Scientist: The target is an EthD domain-containing protein from Plicaturopsis crispa: MSVRTDRVRVVGLVKRKEGISKEEFNRYWVEHGKLFAGLAVVKRNLLKYEQCFVHSDTVRAFGLPAVDYDGIGIVEAESFAKIAEIISDEEFTRIIPQDEEKFLDRAATRPFPLNIATVLDKNVQ

The starting binder is a nanobody: QVQLVESGGGLVQAGGSLRLSCVVSGSSILAVRMGWYRQAPGKQRELVAAIKADGKTKYVDSVKGRFTISKDNAKKTVYLQMNSLKPEDTADYFCNLELYYGENPNVWGQGTQVTVSS

The two are predicted to dock like this:
Amino acid sequence: MSVRTDRVRVVGLVKRKEGISKEEFNRYWVEHGKLFAGLAVVKRNLLKYEQCFVHSDTVRAFGLPAVDYDGIGIVEAESFAKIAEIISDEEFTRIIPQDEEKFLDRAATRPFPLNIATVLDKNVQ
Amino acid sequence: QVQLVESGGGLVQAGGSLRLSCVVSGSSILAVRMGWYRQAPGKQRELVAAIKADGKTKYVDSVKGRFTISKDNAKKTVYLQMNSLKPEDTADYFCNLELYYGENPNVWGQGTQVTVSS
Repeated sequence: MSVRTDRVRVVGLVKRKEGISKEEFNRYWVEHGKLFAGLAVVKRNLLKYEQCFVHSDTVRAFGLPAVDYDGIGIVEAESFAKIAEIISDEEFTRIIPQDEEKFLDRAATRPFPLNIATVLDKNVQ
Repeated sequence: QVQLVESGGGLVQAGGSLRLSCVVSGSSILAVRMGWYRQAPGKQRELVAAIKADGKTKYVDSVKGRFTISKDNAKKTVYLQMNSLKPEDTADYFCNLELYYGENPNVWGQGTQVTVSS
């Protein structure tokens, strides 16, 4: 089976707000993630939420190009409509954008909607 | 890139009806809301109707009960059904999409002219 039909994914390339360190961004983002995951609409609609932090030492050690982003946020849901409902939810819109302004460069953040093909996963059947 | 293309404008007599369509091309996955604005000659652009992903709607008072906003996610299309049209509804109508992220989070169409004759 090549492409999954049971869920979709959105990844977000995230960049820290001007004037904060990478360490401050990571700390804020972790706490933000707890706030985000606690929302009723998020618990109802998301199947997965992960925060991936750029591992700068490894990028340098392997001679890879520097990246202009600080991390990748990953959400999965049964449909893109379920994800869109989150960002328009009343409780979400009252809380989350304000918290993001503390640490996130929202203008630079780039979402990518994706379909998934699981080719190898030894931990899940 | 997100692009919006409006259609359905035209000339109609007072009391008539028109249905505007706005086709969204590109990714609109993180649209906070979609809406219709209008601009009459010599006036500022004003909100007419908006719809959020959860289906909740908002209308300016002058069109309540006469206009209905709706969307079709499968066709990536937003509609404005305009009934009981009045000469004061004459304007350019613009589709708008508000994105959650991005440098330019408000995306606009080119507009479609609605003219209501008495």

How does it sit?

Colleague: The structures and binding effects are all computed, not measured. Numbering is sequential along each chain, without an antibody scheme.

In CDR3, Tyr100 lies against target Ile87, Phe92 and Pro97, and both it and Tyr101 hydrogen-bond to target Glu100. The loop's backbone bonds to target Arg106 and Ala107. In CDR1, Ile29 meets target Phe80 and Pro113, and Leu30 meets target Ile87 and Pro111. CDR2 sets Lys52 against target Ser88 and Ala53 against target Ala84.

Scientist: How does predicted affinity change with Val32Ala and Tyr100Ser?

Colleague: It falls sharply, and the variant cannot be placed reliably. Binder Val32 only grazes the target, so losing the large Tyr100 ring is the likelier cause, though neither mutation is isolated.

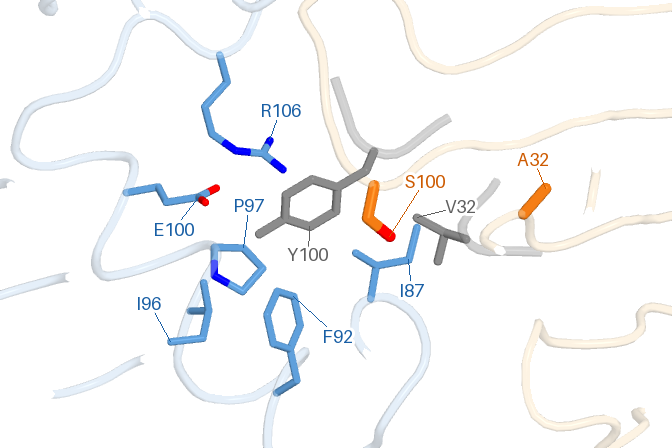
Tyr100Ser and Val32Ala overlaid on the starting pose near target Ile87 and Phe92, with old side chains gray, new ones orange and target residues blue. In every panel, a dashed line is a polar contact in that particular model; the text follows the consensus of the predictions, so the two can differ.

Scientist: Do Tyr101Lys, Gly102Lys and Glu103Trp reduce affinity?

Colleague: Yes, predicted affinity drops steeply, with no dependable binding mode. The original residues hydrogen-bond to target Glu100, Arg106 and Ala107. Two lysines near that arginine may be repelled.

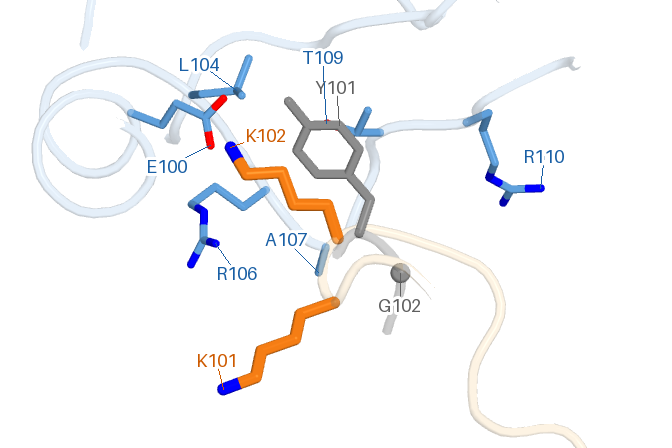
Gly102Lys and Tyr101Lys near target Glu100, Arg106 and Thr109.

Scientist: After Lys52Arg and Glu103Asp, is binding more or less avid?

Colleague: Less avid, by prediction, and the pose becomes uncertain. Both charges are preserved, so side-chain shape may matter around the bonds to target Ser88 and Ala107.

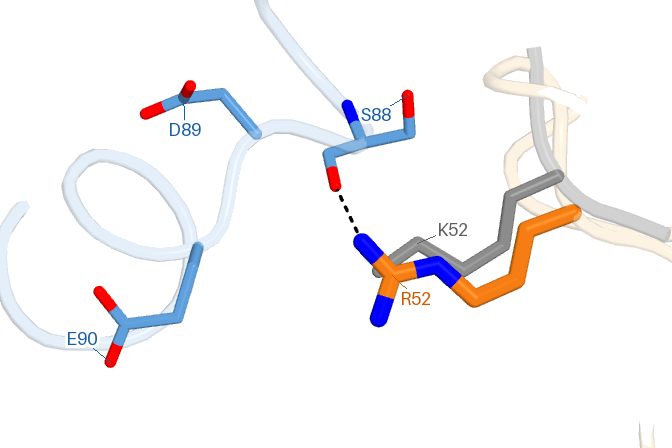
Lys52Arg near target Ser88, Asp89 and Glu90.

Scientist: Are Leu30Gln, Asp54Asn and Tyr100Asp tolerated without loss of affinity?

Colleague: No, much predicted affinity is lost, and no convincing complex forms. Two hydrophobic partners of target Ile87 turn polar, which probably makes them costly to bury.

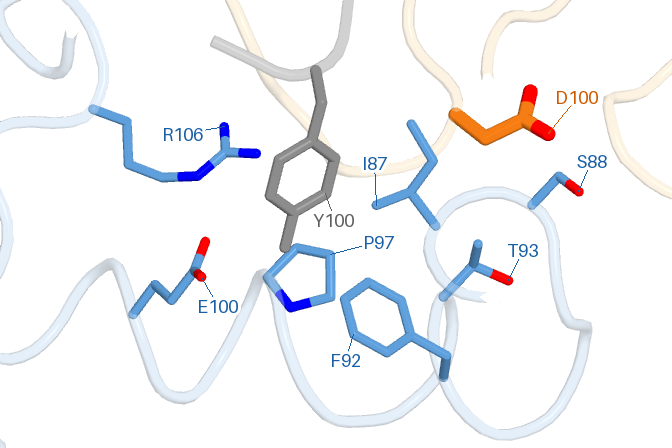
Tyr100Asp overlaid on the starting pose near target Ile87, Phe92 and Glu100.

Scientist: Describe the effect of Leu30Ile and Gly102Tyr.

Colleague: Predicted affinity falls, and the placement is unreliable. Isoleucine branches earlier than leucine and may fit target Ile87 and Pro111 less well, while tyrosine could crowd the backbone bond to target Arg106.

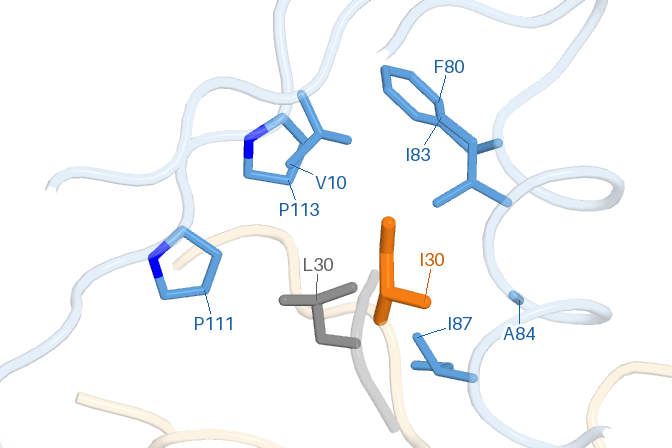
Leu30Ile near target Val10, Ile87 and Pro111.

Scientist: Do Ser27Asn, Asp54Ser, Tyr100Asp and Tyr101Trp weaken binding?

Colleague: Yes, severely in the prediction, which finds no trustworthy pose. Binder Ser27 and Asp54 are marginal contacts, so I suspect the loss of both tyrosines that bond to target Glu100.

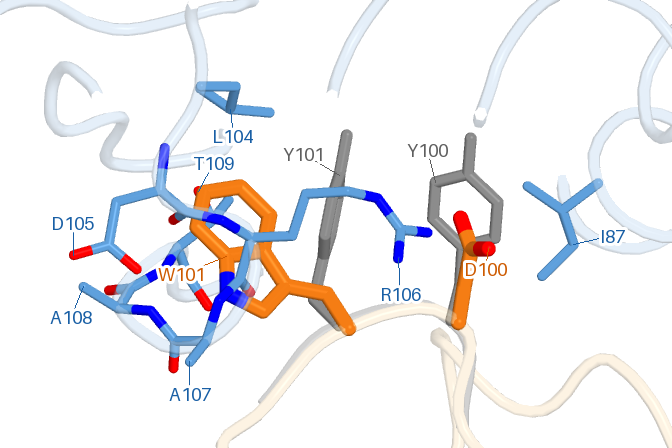
Tyr100Asp and Tyr101Trp overlaid on the starting pose near target Ile87, Arg106 and Thr109.

Scientist: With Leu99Ala, Tyr100Leu and Glu103Pro, does it bind more or less avidly?

Colleague: More avidly, as modelled, and this variant becomes the current lead. Binder Leu100 keeps the packing against target Ile87 and Phe92 and the backbone bond to Arg106, but gives up target Pro97 and Glu100. Binder Pro103 loses the bond to target Ala107, and Ala99, like the leucine before it, makes no lasting contact.

Meanwhile, binder Ala53 reaches target Ile87, and binder Asp54 gains contacts with target Glu85 and Ser88. Perhaps the smaller leucine lets CDR2 settle closer while proline stiffens CDR3.

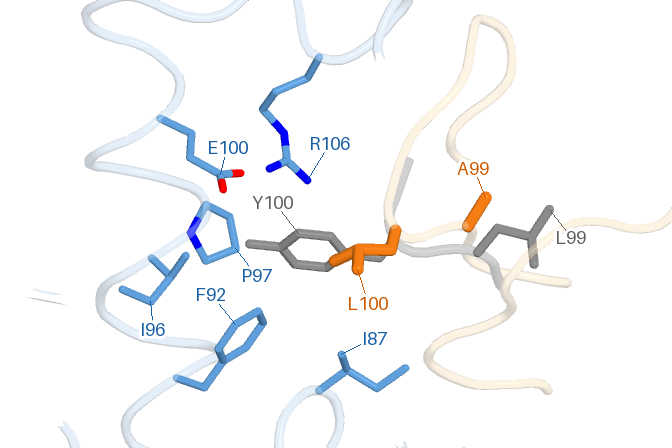
Tyr100Leu and Leu99Ala with target Ile87, Phe92 and Arg106.

Scientist: Does the current lead tolerate Leu30Met, Ala31Val, Lys58Asp and Pro105Arg?

Colleague: Yes, and predicted affinity even improves, so all four carry forward. Binder Arg105 forms a new salt bridge with target Glu101 and lies against target Arg106 despite their like charges. Binder Met30 retains leucine's partners, Val31 only brushes the target, and Asp58 has no stable contact. The bridge plausibly helps, though it isn't tested alone. Binder Ala53 slips off target Ala84, and Leu100 off target Ile87.

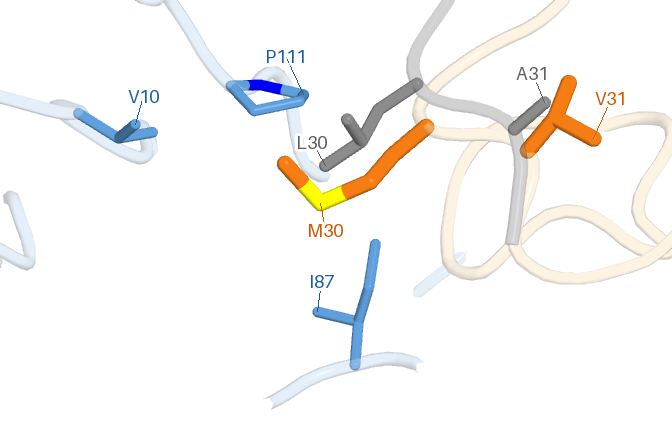
Leu30Met and Ala31Val near target Val10, Ile87 and Pro111.

Scientist: What happens with Val31Leu, Asp54Asn, Leu100Tyr and Arg105Thr?

Colleague: Predicted affinity falls far below the current lead's. Tyrosine regains target Pro97 and Glu100, and binder Leu31 reaches target Ala84. However, the salt bridge disappears, position 54 loses its bond to target Ser88, and binder Met30 leaves target Ile87 and Pro111. Those losses apparently outweigh the gains.

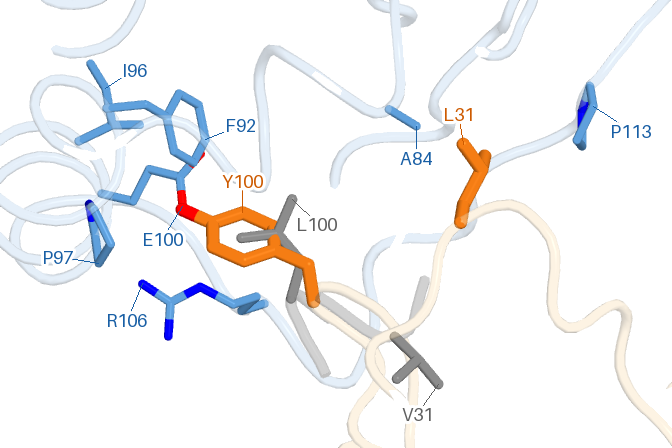
Leu100Tyr and Val31Leu near target Ala84, Phe92 and Glu100.

Scientist: Do Ile29Leu, Arg33Lys, Ala53Gly and Leu100Tyr reduce affinity?

Colleague: Yes, a large decrease is predicted. Binder Ile29, by now against target Arg110 and Pro111, loses both as leucine, while position 33 stays disengaged. Binder Gly53 gives up target Ile87, and positions 53 and 54 lose their backbone bonds to target Ser88. Tyrosine's extra contacts seem not to compensate for a loosened CDR2.

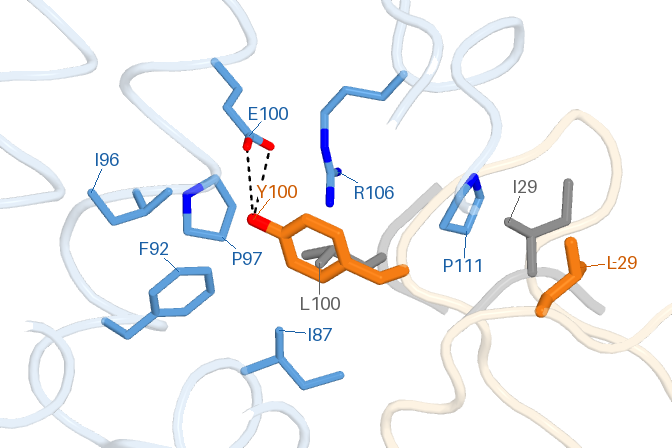
Leu100Tyr and Ile29Leu with target Phe92, Glu100 and Pro111.

Scientist: After Ser28Thr, Val32Gln and Arg33Leu, is binding tighter or looser?

Colleague: Neither; predicted binding is about the same, so the current lead stays. Binder Gln32 bonds to the backbone of target Ile87, and binder Leu100 regains that residue, while positions 28 and 33 remain uninvolved. The contacts don't explain why no gain follows.

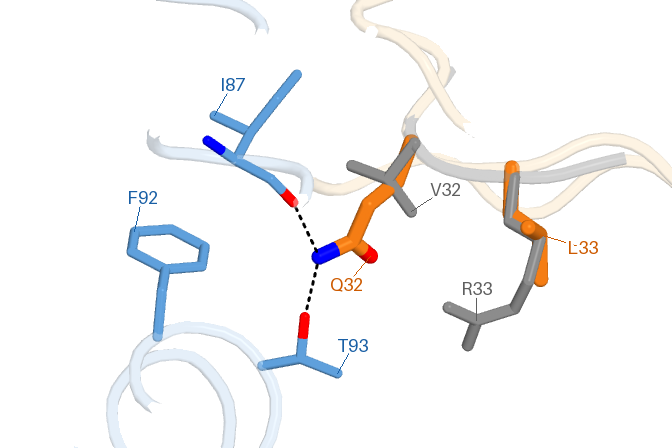
Val32Gln and Arg33Leu with target Ile87, Phe92 and Thr93.

Scientist: Are Ile29Gly and Gly55Asp tolerated?

Colleague: Yes, and computed affinity rises, making this the current lead. Binder Gly29 loses target Arg110 and merely skims Pro111, and binder Asp55 has no consistent partner. Binder Leu100 returns to target Ile87, but it does so in the previous variant without benefit, so the cause is unclear.

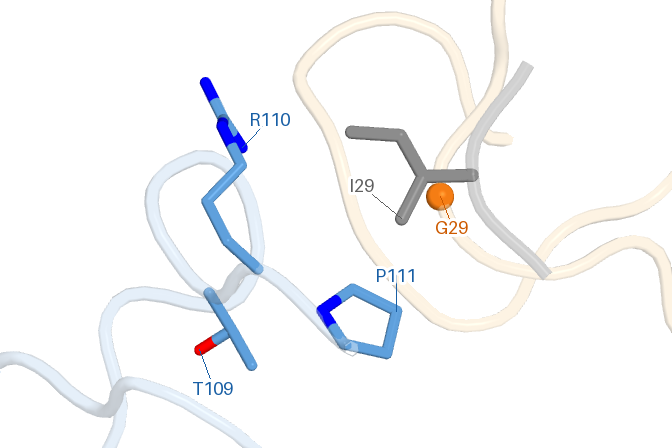
Ile29Gly near target Thr109, Arg110 and Pro111.

Scientist: Describe the change from Val31Phe, Val32Leu, Leu100Met and Tyr101Glu.

Colleague: Predicted affinity plunges, leaving no credible pose. In the current lead, Tyr101 bonds to target Glu100 and rests against target Arg106, Thr109 and Pro111. Glutamate could repel that acidic partner, and the bulkier CDR1 residues may crowd target Ile87.

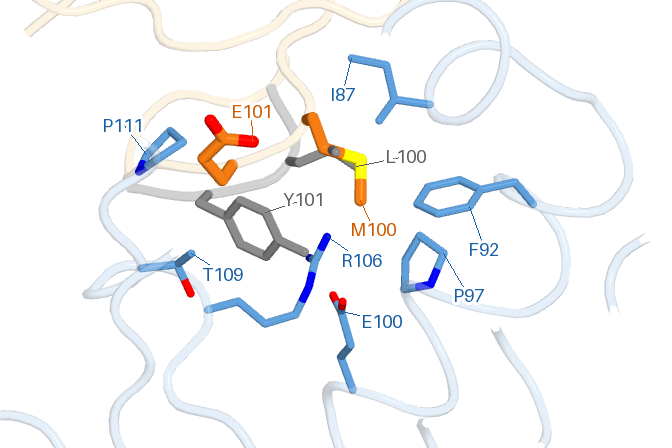
Tyr101Glu and Leu100Met near target Phe92, Glu100 and Thr109.

Scientist: Do Asp54Tyr, Leu100Tyr and Pro103Tyr lower affinity?

Colleague: Yes, greatly, by prediction, and the docking is uncertain. Three large rings may not fit where smaller residues meet target Glu85, Ser88 and Phe92 and skirt target Ala107.

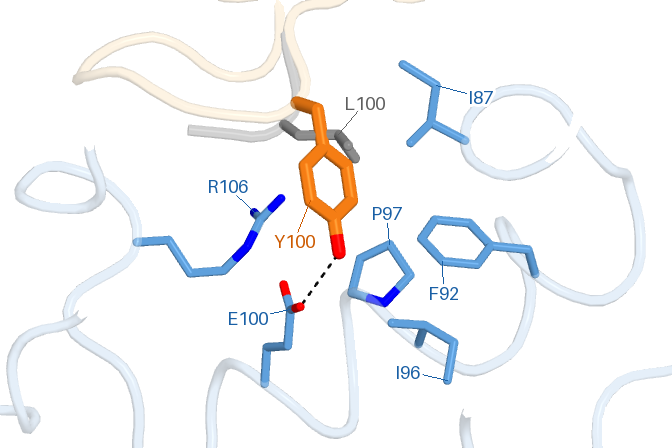
Leu100Tyr near target Ile87, Phe92 and Pro97.

Scientist: After Lys52Asn, Tyr101Arg and Gly102Phe, is binding more or less avid?

Colleague: Far less avid, as modelled, with no well-defined complex. The replaced residues hydrogen-bond to target Ser88, Glu100 and Arg106, so CDR2 and CDR3 may both lose their footing.

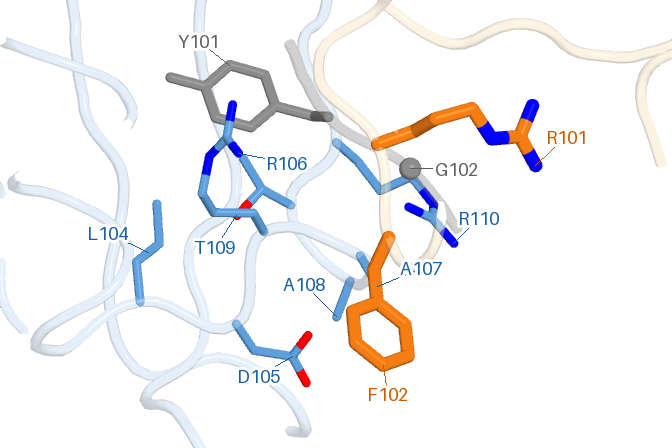
Tyr101Arg and Gly102Phe overlaid on the current lead's pose near target Arg106, Ala107 and Thr109.

Scientist: Are Gly29Glu, Leu100Asp, Gly102Arg and Arg105Tyr tolerated?

Colleague: No, the predicted loss is large, and the binder's position is unresolved. Likely contributors are a charge facing target Ile87 and Phe92, an arginine crowding target Arg106, and removal of the bridge to target Glu101.

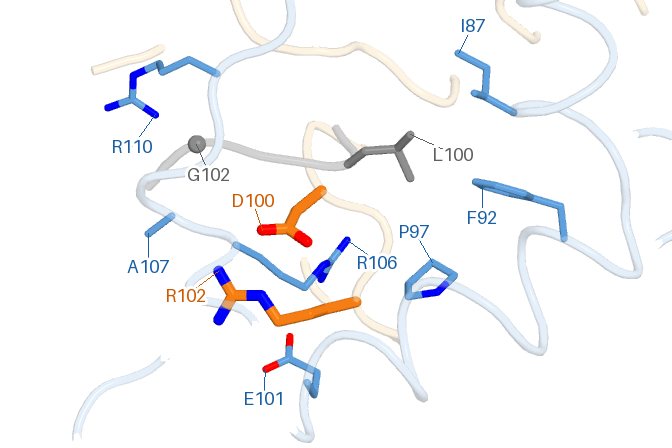
Gly102Arg and Leu100Asp overlaid on the current lead's pose near target Ile87, Phe92 and Arg106.

Scientist: Which design is best overall?

Colleague: The one carrying Ile29Gly, Leu30Met, Ala31Val, Gly55Asp, Lys58Asp, Leu99Ala, Tyr100Leu, Glu103Pro and Pro105Arg. It is predicted to bind far better than the start, with a confidently modelled interface: QVQLVESGGGLVQAGGSLRLSCVVSGSSGMVVRMGWYRQAPGKQRELVAAIKADDKTDYVDSVKGRFTISKDNAKKTVYLQMNSLKPEDTADYFCNLEALYGPNRNVWGQGTQVTVSS

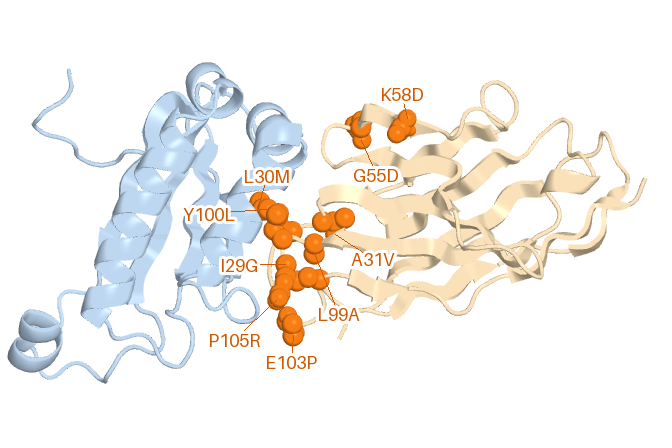
The final complex, with the target pale blue, the binder pale orange and side chains that differ from the start as orange spheres.

Scientist: So what does this target want from a binder?

Colleague: The predictions favor aliphatic side chains on its hydrophobic surface: binder Met30 against target Ile87 and Pro111, and binder Leu100 against target Ile87 and Phe92. In CDR3, they favor Tyr101 for packing and bonding to target Glu100, a tiny Gly102 pairing backbones with target Arg106, and a positive Arg105 reaching target Glu101. In CDR2, they favor Lys52, Ala53 and Asp54 hydrogen-bonding around target Ser88.

They disfavor serine or aspartate at binder position 100, a return to tyrosine there once CDR2 sits closer, charge at 101 and bulk at 102. Every variant combines mutations, so these preferences are inferences, and an added contact alone does not ensure better predicted binding.